Side-chain swaps in a minibinder against the ABLE protein

The target was the de novo designed protein ABLE.

Target sequence: SVKSEYAEAAAVGQEAVAVFNTMKAAFQNGDKEAVAQYLARLASLYTRHEELLNRILEKARREGNKEAVTLMNEFTATFQTGKSIFNAMVAAFKNGDDDSFESYLQALEKVTAKGETLADQIAKAL

Starting binder sequence: MKFTPKEEAEIEIAVQQAKRLAKSNPDGKVDYEELKKFIKKKRGEEALKFAEVIYKRLNELLKQ

Structure prediction before any mutation:
């Protein structure tokens, strides 16, 4: 069901936030090897999240749930924005550009917060 | 004006980088000409098309 798939997407999203916060702490402690491992984990979670979002959006469209479709489209755009920032953040890490990495991290935090707000609204619309 | 997700990412990145520049200035601000020079240097000349929206969002962010 769409609710079951949404619960899975929410769990993946919650894990991504937890991994992101752990990665942030590792970066602040200068643990570059841990940061690299957490970035790889985040990339995998983003891929899974995207797959789930696409399926949920398709089901919401088939059900004619216009409110959910509107919110899911906005969430998807926000997610893609975050993915673009994440990719830039990974590149900065590989180049050793800590100043840029921190700026990208701050940008990603802001976009993630918007995503969390939208996720709460979607849960209510489903 | 609507931006694609890639454009939104570029704008938000530039806003956060400009915030760091503003914090290093004595008055905590960045004027528009200083911002354009900074964007060109940090993000490249193509990013200048976003200068106005970056400036508006930066000033909103700095008021918080």
């Amino acid at each position: 069901s769409v609710k079951s798939e949404y619960a899975e997407a929410a769990a993946v999203g919650q894990e991504a936030v937890a991994v992101f916060n752990t990665m942030k702490a590792a970066f602040q402690n200068g643990d570059k090897e841990a940061v690299a491992q957490y970035l790889a984990r985040l990339a995998s979670l983003y891929t899974r999240h995207e797959e789930l979002l696409n399926r949920i959006l398709e089901k919401a469209r088939r059900e004619g749930n216009k409110e959910a479709v509107t919110l899911m489209n906005e969430f998807t755009a926000t997610f893609q924005t975050g993915k673009s920032i994440f990719n830039a953040m990974v590149a900065a890490f590989k180049n050793g550009d800590d100043d840029s990495f921190e700026s990208y991290l701050q940008a990603l935090e802001k976009v993630t917060a918007k995503g969390e707000t939208l996720a709460d609204q979607i849960a209510k619309a489903l | 004006m609507k931006f694609t997700p890639k454009e939104e990412a570029e704008i938000e990145i530039a806003v956060q980088q400009a915030k760091r520049l503003a914090k290093s200035n004595p008055d905590g601000k960045v004027d528009y000409e200083e911002l354009k020079k900074f964007i060109k240097k940090k993000r490249g000349e193509e990013a200048l098309k976003f200068a106005e929206v970056i400036y508006k969002r930066l000033n909103e962010l700095l008021k918080q």

All structures and binding effects described here were computed by prediction, and none was measured in a laboratory.

The first mutant swapped glutamate 12 to aspartate in the binder's first helix. Glu12 lay against the target's Ala107 and Lys110 and formed a salt bridge with the lysine. The swap seemed to leave predicted affinity far lower. No reliable bound arrangement emerged. Aspartate keeps the charge but is one carbon shorter, so reach probably mattered.

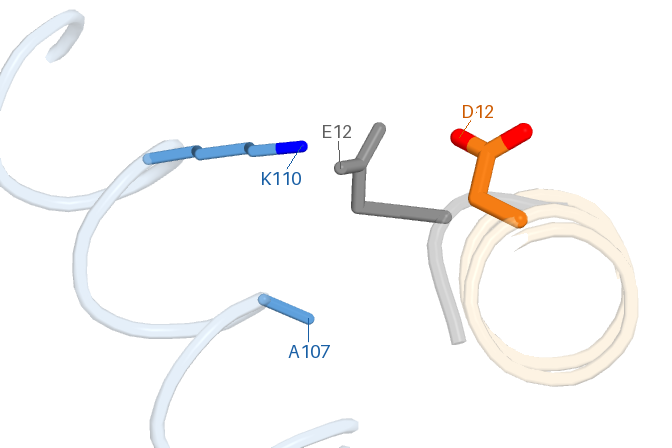
Glutamate 12 to aspartate, with the old side chain in gray, the new one in orange, and the target's Ala107 and Lys110 in blue. Only one of the repeated predictions is pictured each time, with dashes for its possible hydrogen bonds; the text follows the consensus of the predictions, so the two can differ.

Farther along that helix, serine 24, which had no lasting contact with the target, was changed to threonine. This mutant was predicted to perform on par with the starting design, and the swap was not kept. Thr24 made no lasting contact either, which likely explained the tie.

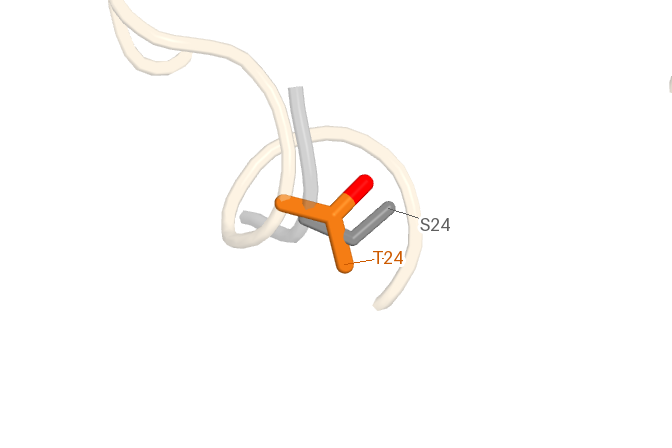
Serine 24 to threonine, with no target residue near enough to draw.

Changing glutamate 12 to tyrosine replaced the acidic partner of the target's Lys110 with an aromatic ring. The prediction classed this mutant as strongly affinity-lowering. Its position on the target was uncertain, but lost charge and added bulk were both plausible causes.

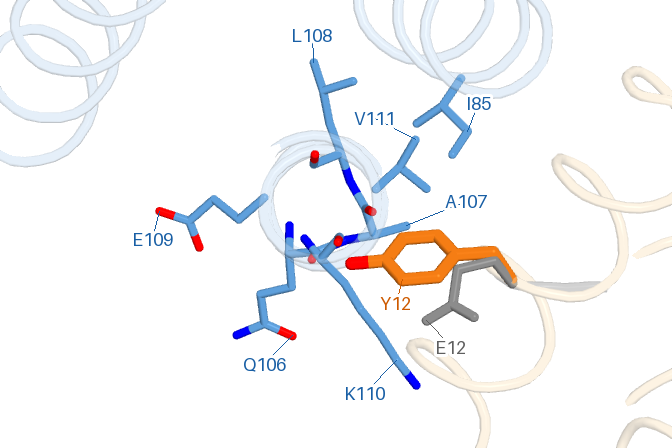
Glutamate 12 to tyrosine, overlaid on the earlier pose near the target's Ile85, Ala107 and Lys110.

Next came alanine 9 to tyrosine, at a first-helix position where a lone methyl group rested on the target's Ile85. Computed affinity appeared to fall steeply. The binder could not be placed with confidence, perhaps because the ring needed more room than the site offered.

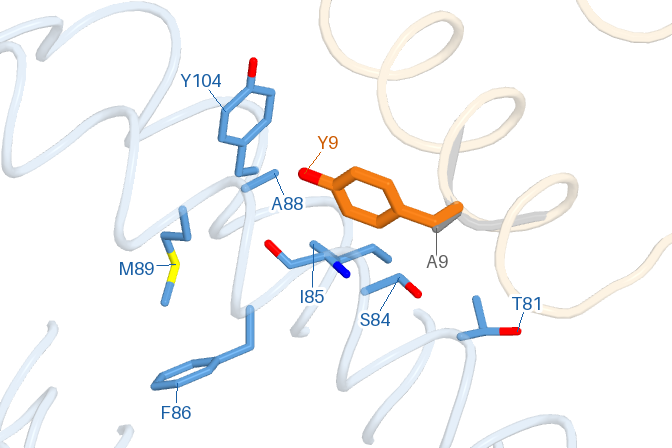
Alanine 9 to tyrosine, overlaid on the earlier pose near the target's Thr81, Ser84 and Ile85.

One mutant combined proline 5 to tryptophan, glutamate 8 to asparagine and alanine 9 to glutamine. Pro5 sat against the target's Ala77, Gln80 and Thr81, with a backbone hydrogen bond to Thr81, while Glu8 touched the same threonine and Ala9 met the target's Ile85. The mutant performed far worse than the starting design in the prediction. It gave no trustworthy complex, and the loss could not be assigned to any one swap.

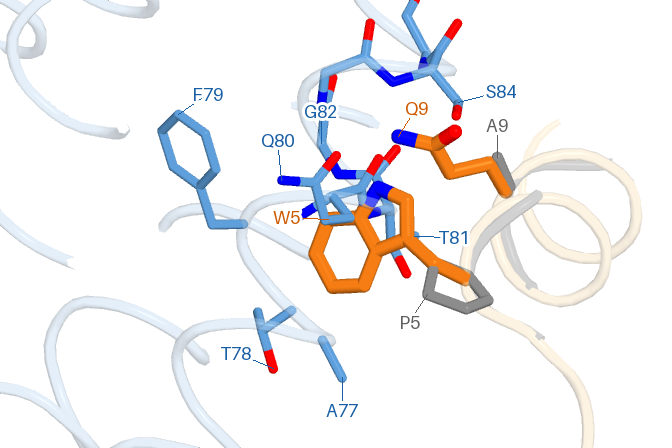
Proline 5 to tryptophan and alanine 9 to glutamine, overlaid on the earlier pose near the target's Ala77, Thr81 and Ile85.

Another joined alanine 9 to methionine, glutamine 17 to aspartate and arginine 20 to alanine. Ala9 touched the target's Ile85, Gln17 grazed its Ser100, Ser103 and Tyr104, and Arg20 formed salt bridges with its Asp99 and Glu102. The combination was modelled as sharply affinity-lowering, with no dependable placement. Crowding at position 9, an acid at 17 or the removal of the arginine's charge could each have contributed.

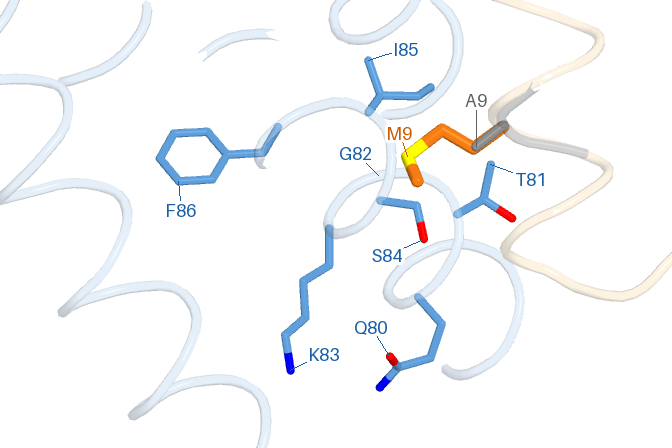
Alanine 9 to methionine, overlaid on the earlier pose near the target's Thr81, Ser84 and Ile85.

A single swap, glutamine 17 to leucine, altered the first-helix residue that skimmed the target's Ser100, Ser103 and Tyr104. It seemed to leave predicted affinity higher, and this mutant became the best design so far. Leu17 settled against all three residues, suggesting that a nonpolar side chain suited the patch beside the tyrosine ring better than an amide, which is costly to strip of water. Elsewhere, the binder's Arg20 gained packing against the target's Asp99, and its Lys42, on the second helix, gained a salt bridge to the target's Asp97 and a hydrogen bond to Ser100.

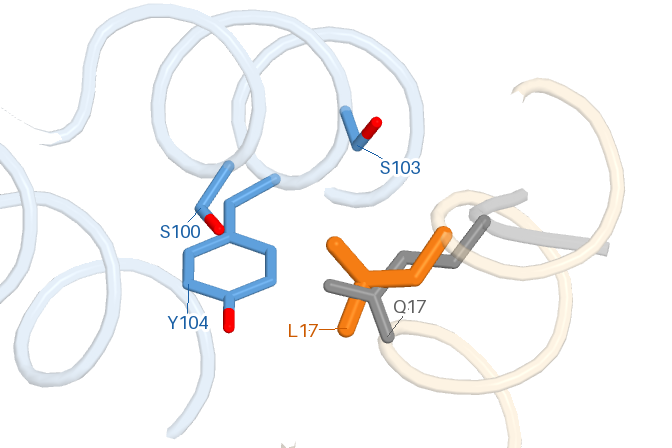
Glutamine 17 to leucine beside the target's Ser100, Ser103 and Tyr104.

With Leu17 carried forward, alanine 9, now lying against the target's Thr81 and Ser84, was swapped to arginine. The mutant was computed to perform far worse than the best design so far. No clear binding mode appeared, and the long, charged side chain probably did not fit so close to the target's helix.

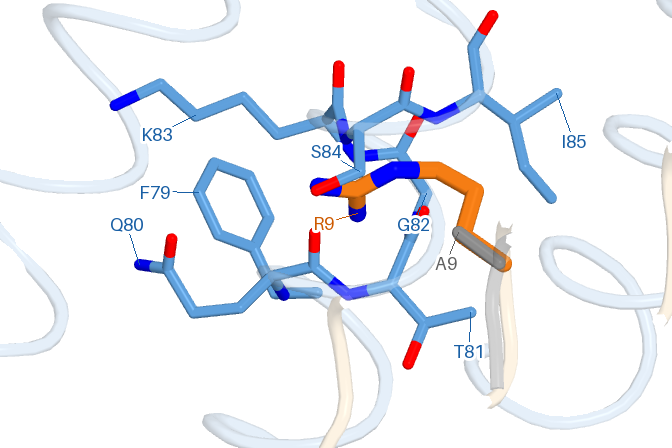
Alanine 9 to arginine, overlaid on the earlier pose near the target's Thr81, Ser84 and Ile85.

The following mutant changed glutamate 12 to tryptophan, where the acid still touched the target's Ala107 and paired with Lys110. It was predicted to be severely affinity-lowering, and its contacts could not be established. Together with aspartate and tyrosine, it suggested that this position needed both glutamate's charge and its length.

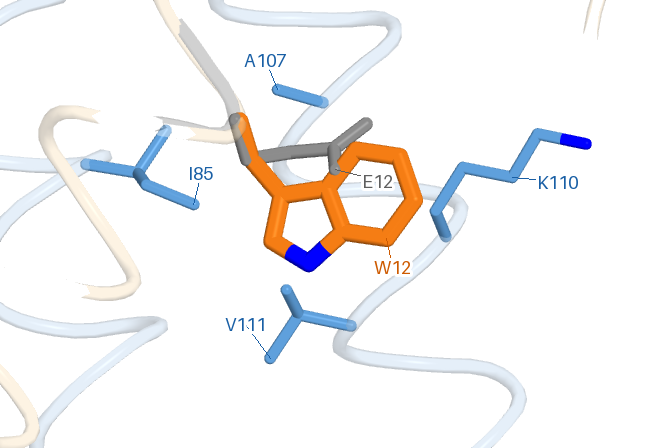
Glutamate 12 to tryptophan beside the target's Ile85, Ala107, Lys110 and Val111.

Swapping alanine 9 to threonine added a hydroxyl and a methyl group opposite the target's Thr81 and Ser84. Modelled affinity appeared to end up much lower, with no convincing complex. Threonine branches close to the backbone and favors helices less than alanine does. Since every replacement tried here was larger, though, a tight space was the simplest shared explanation.

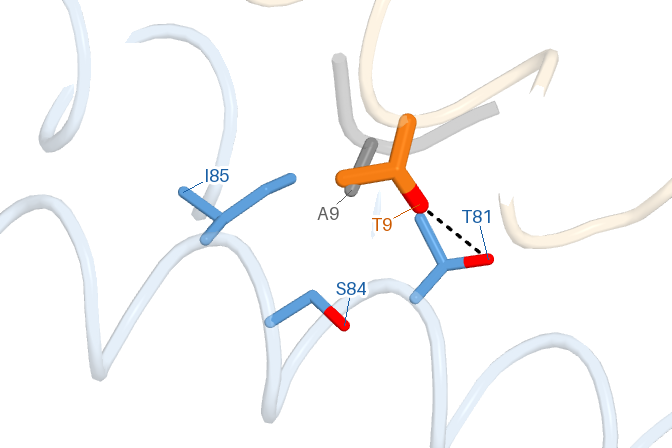
Alanine 9 to threonine beside the target's Thr81, Ser84 and Ile85.

Leucine 17, nestled against the target's Ser100, Ser103 and Tyr104, was then changed to valine. This mutant was predicted to perform worse than the best design so far. Val17 only brushed Ser103, the binder's Ala9 lost its packing on the target's Thr81 and Ser84, and its Lys42 lost the salt bridge to the target's Asp97. A nonpolar side chain apparently also needed enough length to cross the gap.

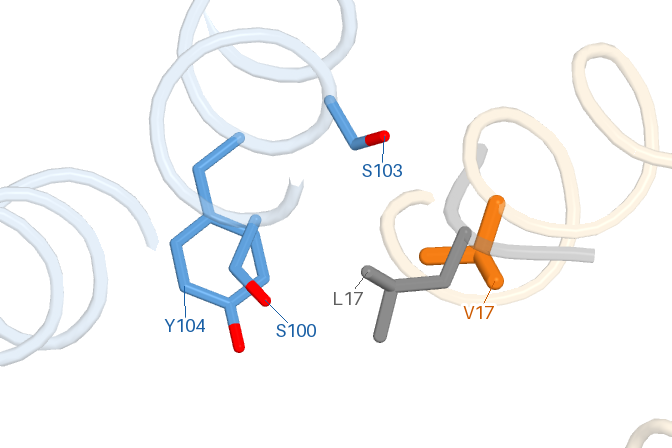
Leucine 17 to valine beside the target's Ser100, Ser103 and Tyr104.

One helical turn away, isoleucine 13, which leaned on the target's Tyr104, was swapped to phenylalanine. The prediction marked this mutant as affinity-lowering. Phe13 reached the target's Ser100 and Ser103 as well as Tyr104, but the binder's Pro5 lost its packing on the target's Ala77 and Thr81 and its backbone hydrogen bond. The ring may have shifted the helix, gaining local contact at the expense of the helix's start.

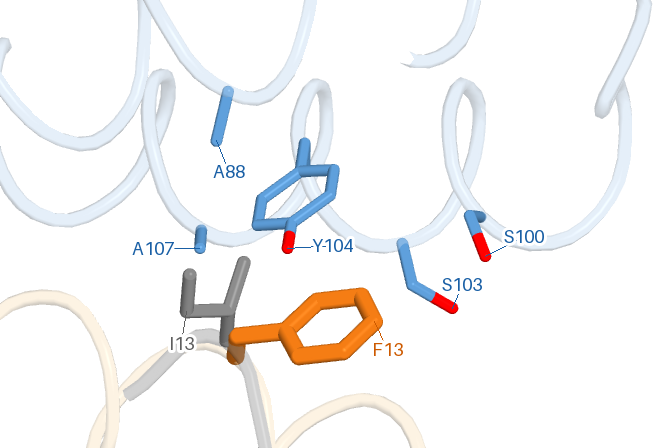
Isoleucine 13 to phenylalanine beside the target's Ser100, Ser103 and Tyr104.

The next swap was glutamine 16 to tyrosine, where the first helix met the target's Ser103, Gln106 and Ala107. It appeared to raise predicted affinity and was carried forward. Tyr16 kept those contacts, extended to the target's Lys110 and made a backbone hydrogen bond to Ser103. The broad ring likely covered this surface more fully, enough to outweigh the loss of the links from the binder's Lys42 to the target's Asp97 and Ser100.

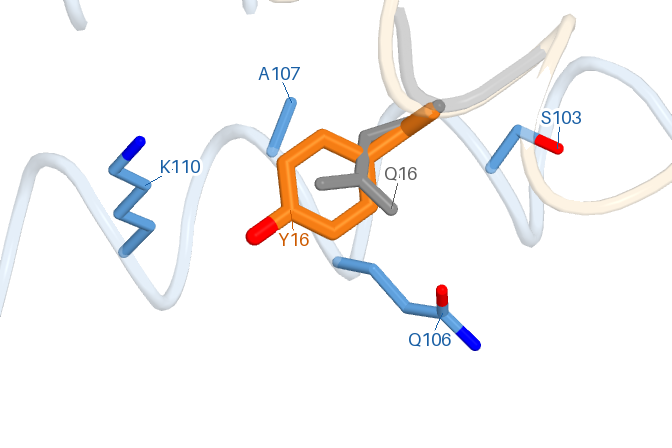
Glutamine 16 to tyrosine beside the target's Ser103, Gln106, Ala107 and Lys110.

Glutamate 8 to glutamine, glutamate 12 to aspartate and tyrosine 16 to leucine were then tried together. Glu8 touched the target's Thr81, Glu12 paired with its Lys110, and Tyr16 covered its Ser103, Gln106, Ala107 and Lys110. In the prediction, the mutant performed far worse than the best design so far and had no reliable placement. Asp12 had been damaging alone and might have sufficed here, so the other swaps could not be judged.

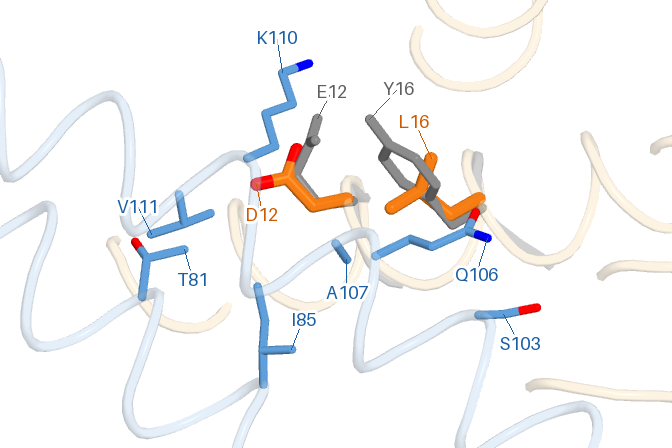
Tyrosine 16 to leucine and glutamate 12 to aspartate, overlaid on the earlier pose near the target's Ser103, Ala107 and Lys110.

Another mutant combined arginine 20 to asparagine, leucine 21 to tyrosine and serine 24 to threonine. Arg20 lay against the target's Asp99 and formed salt bridges with it and Glu102, whereas Leu21 and Ser24 had no consistent target partner. The set was computed to be affinity-enhancing, and all three swaps were kept. Asn20 hydrogen-bonded to the target's Ser103 and Gln106, while Tyr21 and Thr24 still had no consistent partner. The binder's Lys42 regained its hydrogen bond to the target's Ser100, and its Tyr16 lost the backbone bond to Ser103. A short amide may have suited these polar neighbors better than a flexible arginine suited the acids, but no mutant isolated that swap.

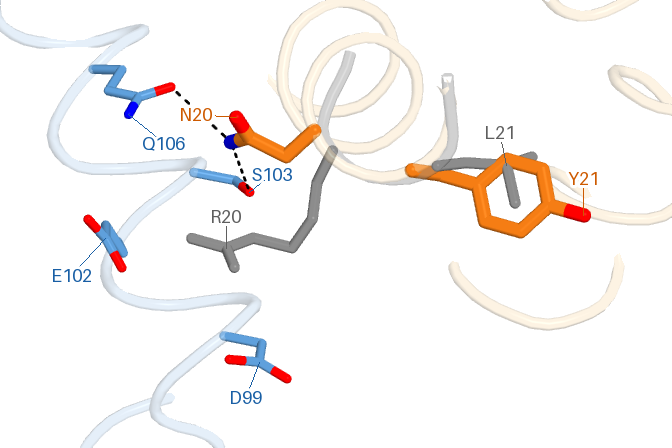
Arginine 20 to asparagine and leucine 21 to tyrosine, with the target's Asp99, Glu102, Ser103 and Gln106.

On that background, isoleucine 13, in contact with the target's Ile85 and Tyr104, was changed to tryptophan. The swap seemed to leave computed affinity far lower. No credible complex was obtained, but the result fitted a size limit, as tryptophan is bulkier still than phenylalanine.

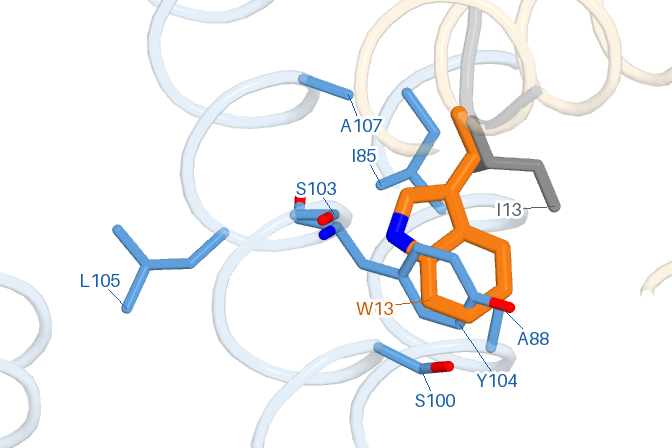
Isoleucine 13 to tryptophan, overlaid on the earlier pose near the target's Ile85, Ala88 and Tyr104.

The best design overall carried glutamine 16 to tyrosine, glutamine 17 to leucine, arginine 20 to asparagine, leucine 21 to tyrosine and serine 24 to threonine. It was predicted to bind far better than the starting design, with a confidently modelled interface.

Final binder sequence: MKFTPKEEAEIEIAVYLAKNYAKTNPDGKVDYEELKKFIKKKRGEEALKFAEVIYKRLNELLKQ

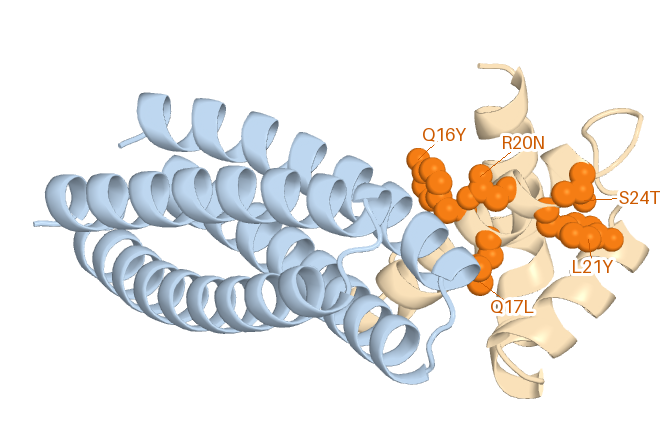
The whole final complex, with the target in pale blue, the binder in pale orange and the changed side chains as orange spheres.

The predictions favored a binder whose first helix carried most of the interface. Near its start, Pro5 and Glu8 met the target around Thr81, though neither was varied alone. Position 9 did best as a small alanine, position 12 as a glutamate able to reach the target's Lys110, and position 13 as a medium-sized isoleucine against the target's Ile85 and Tyr104. From the second helix, Lys42 and Arg43 supplied hydrogen bonds to the target's Ser100 and Tyr104, respectively.

The predicted gains lay farther along the first helix: an aromatic tyrosine at 16 spanning the target's surface from Ser103 to Lys110, a nonpolar leucine at 17 beside its Tyr104 and, less certainly, a hydrogen-bonding asparagine at 20. The changes to avoid, by these predictions, were enlarging position 9, shortening or removing the acid at 12, placing an aromatic ring at 13 and shortening the leucine at 17.